# Shaping a helical minibinder against a YlxR domain

The target was a YlxR domain-containing protein from Pseudoramibacter alactolyticus; the sequence used may be a single domain of it. The site lay across strands and loops rich in arginine and lysine, and the binder was a 91-residue helical miniprotein.

Target sequence: MMKKIPMRTCIACKEKQPKKDLIRIVYNETEGLTYDLTGKKNGRGAYICRNLQCLDKLKKETLQSALKQSISNEAFDQLIVALRKEIQPM

Starting binder: NLSQAELDRLEKRELIREIRKLYRKYLRYDKRIERYFKKNDEKKYREYLAFRKIFNEMIKDIEKGEATLDDLADQLFYFKYQLKKFKKLIQ

Here is the predicted structure of the unmutated complex.
């Protein structure tokens, strides 16, 4: 029968969602701060809902705490731009 | 008939147990993997050192009681995948 669906907490809204409905954010030395659609990228993961409300609420300090990694303003801004495009393709 | 908090606590304990088992397995291979990539593949060597650092940080978080259920679940999958990959690459 149906097994337990993997759940993770969105770092912006703090609600649990199925992992498949969230975007994984990672930091590693090879790619820097990036998002991960495969689950296989190197690094500690943080998760955010796939919507603009959560993206707009996300603060750099929250992400730094979740990843246990200092994040420059530039890296954070670039991530937000990339995630916005991923959520809202044109 | 356990509460969600009790279920989370039990899941956390089981994940910690699995991560500790995996860590002991990793320690058996660690120096061999490091030596191989240090000599043969600088990019993989740096990837391996990053993997080692993350694994040791998780162990520290567990020892301090600071590891969260989400971290443990995410990192167990990651550690299993990466260790298997590195072991295969040096065979």
């Amino acid at each position: 029968m149906m097994k337990k669906i993997p759940m993770r907490t969105c770092i912006a809204c703090k609600e649990k969602q199925p992992k498949k409905d969230l975007i994984r954010i990672v930091y590693n030395e090879t790619e820097g701060l990036t998002y991960d659609l495969t689950g296989k990228k190197n690094g500690r993961g943080a998760y955010i809902c796939r919507n603009l409300q959560c993206l707009d609420k996300l603060k750099k300090e929250t992400l730094q705490s979740a990843l246990k990694q200092s994040i420059s303003n530039e890296a954070f801004d670039q991530l937000i731009v990339a995630l916005r495009k991923e959520i809202q393709p044109m | 008939n356990l509460s969600q908090a009790e279920l989370d606590r039990l899941e956390k304990r089981e994940l910690i147990r699995e991560i500790r088992k995996l860590y002991r397995k990793y320690l058996r291979y660690d120096k061999r993997i490091e030596r191989y990539f240090k000599k043969n593949d600088e990019k993989k060597y740096r990837e391996y050192l990053a993997f080692r650092k993350i694994f040791n940080e998780m162990i520290k978080d567990i020892e301090k009681g600071e590891a969260t259920l989400d971290d443990l679940a995410d990192q167990l999958f990651y550690f299993k995948y990466q260790l298997k990959k590195f072991k295969k690459l040096i065979q």

All structures and binding changes described here came from computation, not from laboratory measurement. Each design was made from the best design so far and compared with it. Edits always refer to binder residues.

## Facing the target's K40–R44 loop

Y78S, in helix 3, was predicted to boost binding. The starting binder had no reliable placement on the target, whereas S78 now lay at the fringe of target R24, K41, N42 and G43. Such faint contacts suggest that removing the bulky ring mattered more than any bond from serine. The edit was kept.

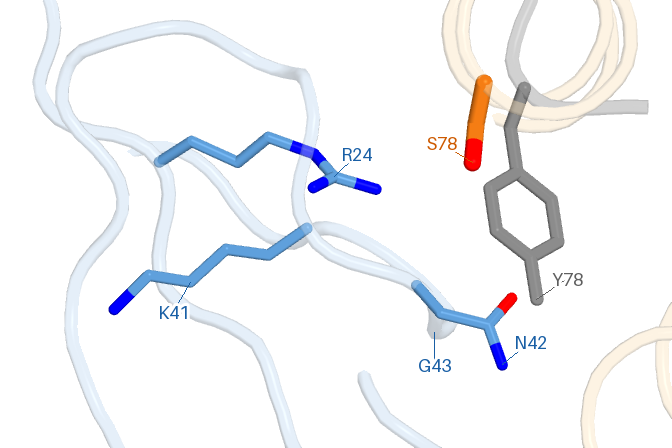
Y78S is shown with target R24, K41, N42 and G43, with the old side chain gray, the new one orange and target residues blue. These views use one predicted model apiece and draw its polar contacts as dashes; the description keeps to bonds found in a majority of the models.

A50S and I54N, in helix 2, were predicted to boost binding greatly. A50 had only grazed target N42, but S50 hydrogen-bonded to both N42 and E29. N54 kept isoleucine's contact with target G43 and added a hydrogen bond to N42. Binder K53 and D71 gained salt bridges to target E29 and R44, respectively, although binder E57, D70 and Q75 lost polar contacts. Small polar groups appeared to suit this surface, and both edits were carried forward.

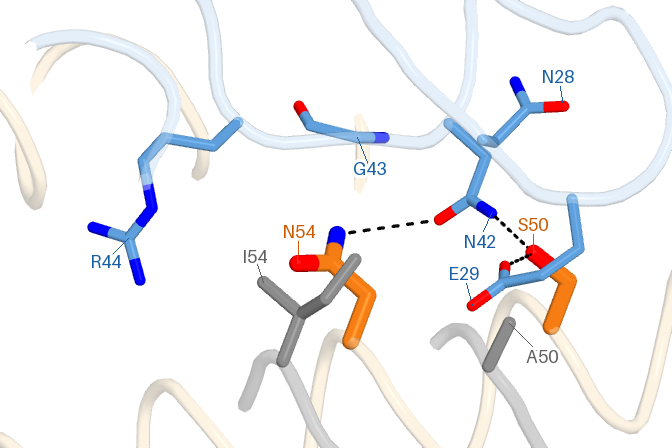
A50S and I54N are shown with target E29, N42 and G43.

The next design, S50H with Y81D in helix 3, was predicted to diminish binding sharply. Histidine rested against target Y27 and E29 without serine's hydrogen bonds. Y81 had lain against target K40, while aspartate only brushed N42. The binder shifted, and its K53 and N54 lost their bonds to target E29 and N42. Either edit could have been responsible, and both were dropped.

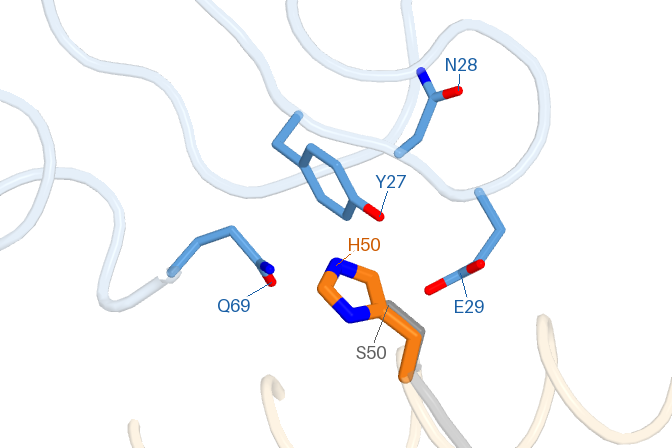
S50H is shown with target Y27, N28 and E29, with the old binder laid onto the new pose.

Q82S alone, in helix 3, brought a large predicted loss of binding. Glutamine had hydrogen-bonded to the backbone of target K40 and touched N42; serine made no lasting contact. It was probably too short to reach the loop, and Q82 stayed.

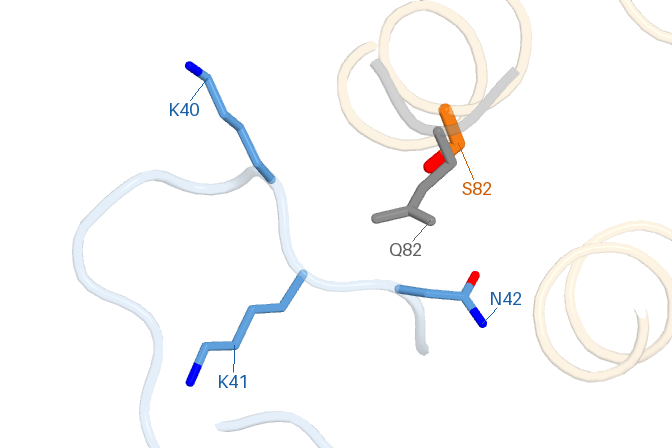
Q82S is shown with target K40, K41 and N42.

## Helix 3 along the target's strands

D70N and A73Q left predicted binding essentially unchanged and were not adopted. Position 70 lost only a marginal contact with target T9. Position 73 still hydrogen-bonded to target R8 through its own backbone, an interaction that needs no particular side-chain group.

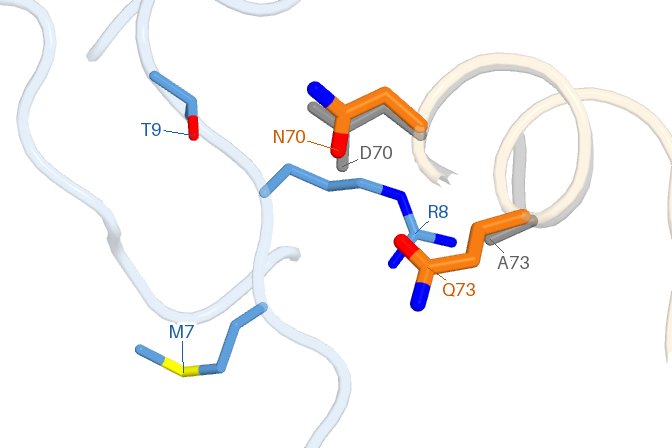
D70N and A73Q are shown with target M7, R8 and T9.

Combining D74Y with F77T was predicted to diminish binding. D74 had formed a salt bridge with target R24 and hydrogen bonds to Y47 and the G45 backbone. Tyrosine instead bonded to target D36 and the K41 backbone, touching R24 without a complementary charge. Threonine retained F77's contact with target G39 but lost K40. The new contacts apparently did not compensate, and the pair was discarded.

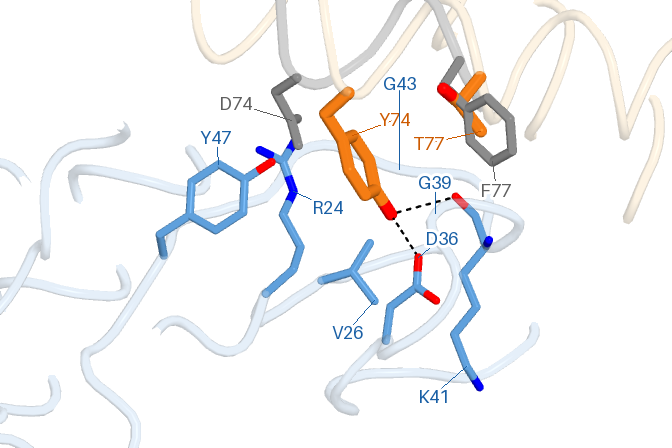
D74Y and F77T are shown with target R24, D36, G39, K41 and Y47.

E47D in helix 2 and D74E preserved both charges, yet were predicted to diminish binding greatly. Position 47 exchanged simple contact with target T30 for a hydrogen bond. E74 still touched target Y47 but lost aspartate's salt bridge and hydrogen bonds. This suggested that length mattered at position 74, although that edit was not tested alone. Neither was kept.

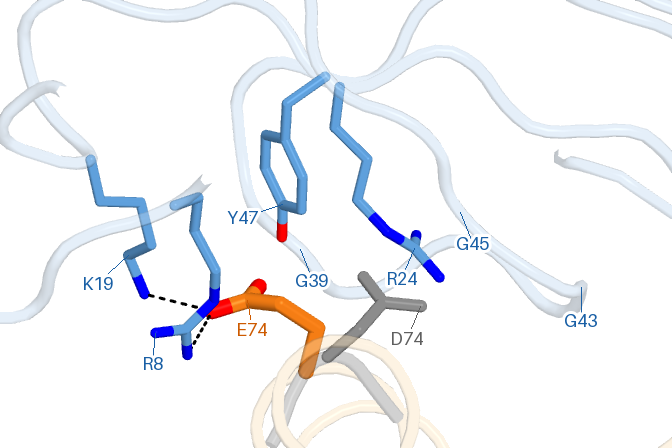
D74E is shown with target R24, G45 and Y47.

D71E and Q82N, also conservative edits, were predicted to boost binding. Aspartate at 71 had paired with target R44, and the longer glutamate reached K68 as well. N82 no longer touched target N42 but preserved the bond to the K40 backbone that serine had lost. The added salt bridge offered a plausible explanation, and this became the best design so far.

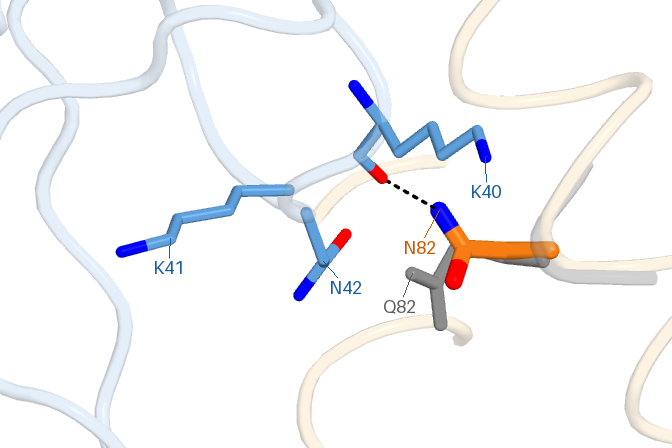
Q82N is shown with target K40, K41 and N42.

## Helix 2 beside target E29 and N42

Predicted binding fell steeply with S50N and E57W. Asparagine touched target E29 but made none of serine's hydrogen bonds, so polarity alone seemed insufficient at position 50. Tryptophan lay against target R44, where E57 had by now regained a salt bridge. Both edits were set aside.

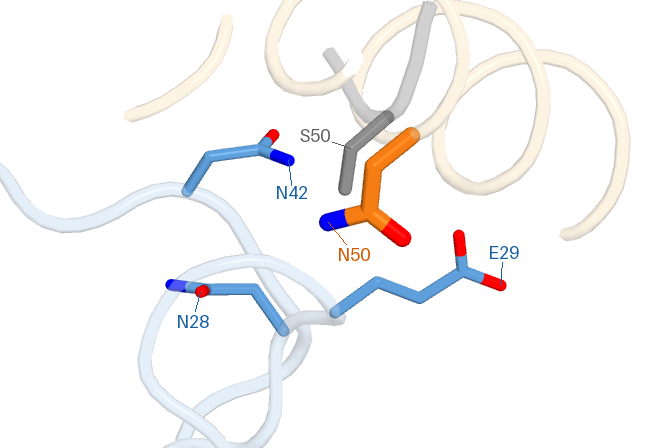
S50N is shown with target N28, E29 and N42.

E47Y with K53E was likewise predicted to diminish binding substantially, and was rejected. Tyrosine kept the contact with target T30 and added a hydrogen bond to the N42 backbone. However, reversing the charge at 53 removed the salt bridge to target E29, and binder S50 lost its bond to that residue too. Placing an acid near another acid may have outweighed tyrosine's gains.

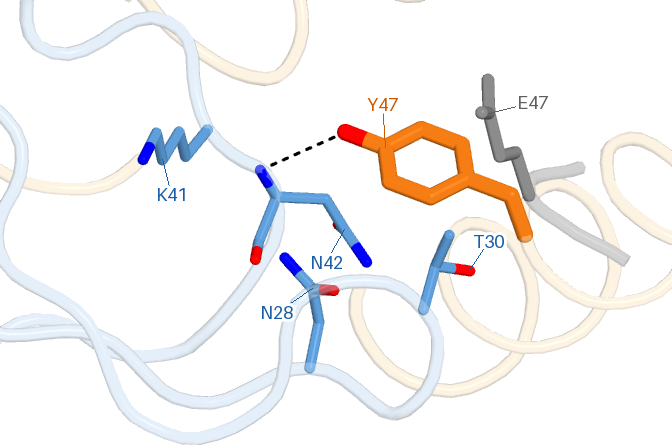
E47Y is shown with target T30, K41 and N42.

A design carrying S50V and F51V also showed a large predicted drop. V51 met target N42 more closely than phenylalanine had, but V50, lacking a hydroxyl, retained only its backbone hydrogen bond to N42. Binder E47 and N54 lost contact with target T30 and G43, respectively. The missing hydroxyl was a likely contributor, and neither valine was retained.

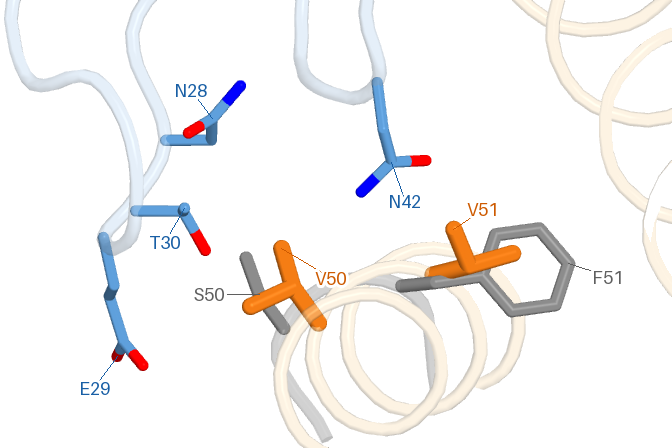
S50V and F51V are shown with target E29, T30 and N42.

## Both helices around the target loop

A73H and Q75V made little difference to predicted binding and were not carried forward. Position 73 lost its backbone bond to target R8, and position 75 its bond to the G43 backbone. Other polar contacts disappeared too, while binder M58 and D70 settled against target R44 and R8, and binder S50 bonded to the target's E29 backbone. Gains and losses may have balanced.

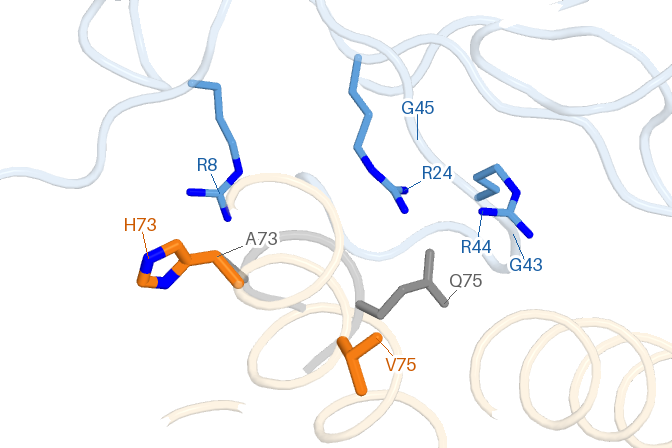
A73H and Q75V are shown with target R8, G43 and R44.

E57I with D74S was predicted to diminish binding. Isoleucine only skimmed target R44, losing glutamate's salt bridge. Serine stayed against target G45 and Y47 but replaced the salt bridge to R24 with a hydrogen bond from its own backbone. A new bridge from binder E11 to target R8 apparently could not offset losing both acids, so the edits were dropped.

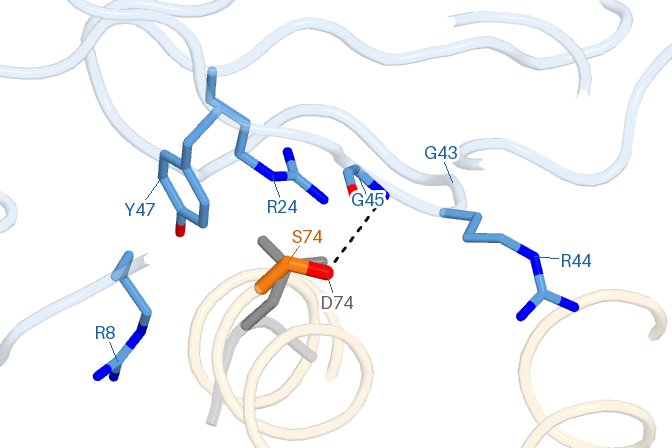
D74S is shown with target R24, G45 and Y47.

The pair E71D and F77E also diminished predicted binding and was discarded. The shorter acid at 71 retained target R44 but lost K68. Glutamate at 77 gave up phenylalanine's contacts with target G39 and K40 and scarcely reached K19. Adding negative charge near this basic surface was evidently no guarantee of a salt bridge.

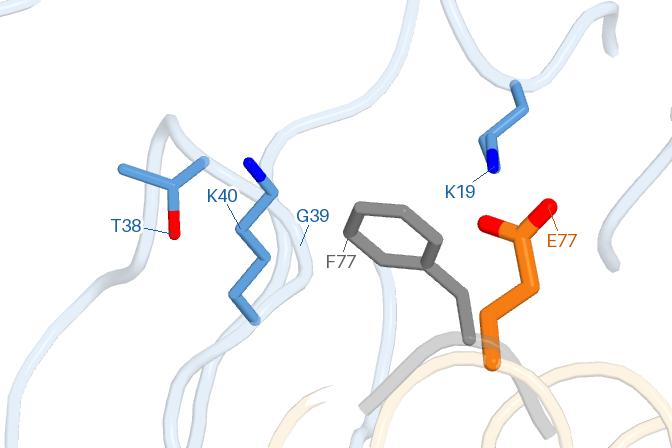
F77E is shown with target K19, G39 and K40.

N54A together with N82Q was predicted to diminish binding severely. Alanine lost asparagine's hydrogen bond to target N42 and its contact with G43. Because Q82 still bonded to the target's K40 backbone, position 54 was the likelier cause, though this remained an inference. Both asparagines stayed.

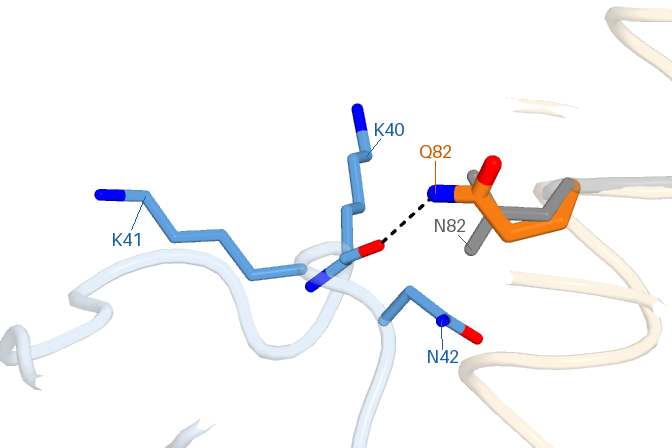
N82Q is shown with target K40, K41 and N42.

K60R in helix 2 and F79L in helix 3 were predicted to boost binding, and both were kept. Neither position made sustained contact with the target before or after, and binder Q75 and S78 lost hydrogen bonds to the target backbone. The contacts did not explain the gain.

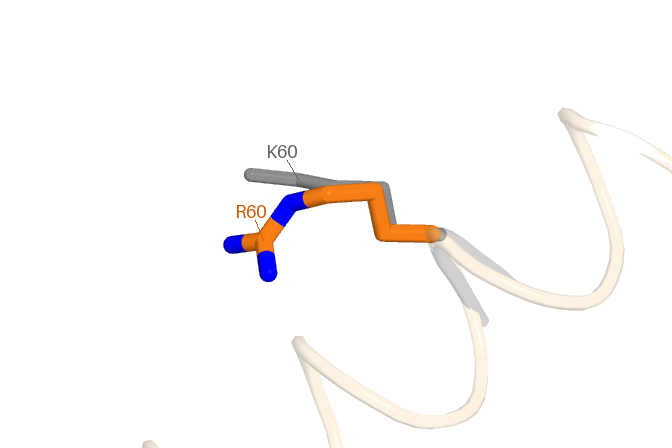
K60R is shown, with no target residue close enough to be drawn.

## What the target asks of a binder

That last design was the best overall, carrying A50S, I54N, K60R, D71E, Y78S, F79L and Q82N. Its interface was modelled with confidence, and its predicted binding was far better than that of the start.

Final binder: NLSQAELDRLEKRELIREIRKLYRKYLRYDKRIERYFKKNDEKKYREYLSFRKNFNEMIRDIEKGEATLDELADQLFSLKYNLKKFKKLIQ

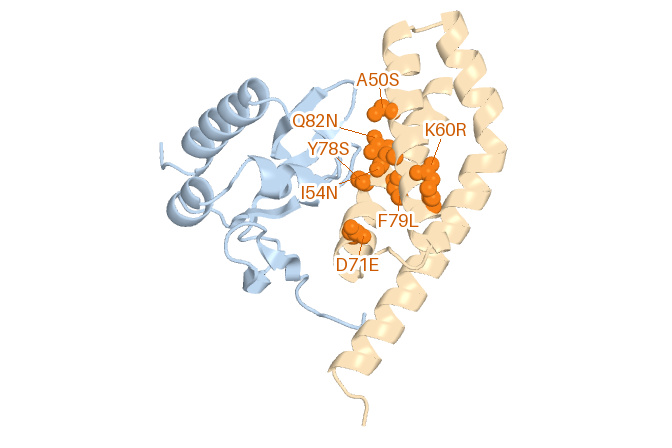
The whole final complex is shown with the target pale blue, the binder pale orange and the side chains that differ from the start as orange spheres.

On helix 2, the predictions favored serine at 50 and asparagine at 54 for hydrogen bonding to target N42, with serine also engaging target E29. They favored a positive K53 opposite that glutamate and acids opposite the target's basic residues: binder E57 met target R44, and binder D61, never edited, met R44 and K68.

On helix 3, they favored aspartate at 74 for target R24, G45 and Y47, and the longer glutamate at 71 for target K68. Aromatic F77 and Y81 and a small S78 lay against target K40, while an amide at 82 reached its backbone. Binder positions 70, 73 and 75 appeared more tolerant.

The predictions argued against tyrosine at 78 and serine at 82, each tested alone. Paired edits suggested also avoiding larger side chains at 50, charge reversal at 53, loss of the amide at 54 or the acid at 57, any of the replacements tried for D74, and loss of the rings at 77 and 81.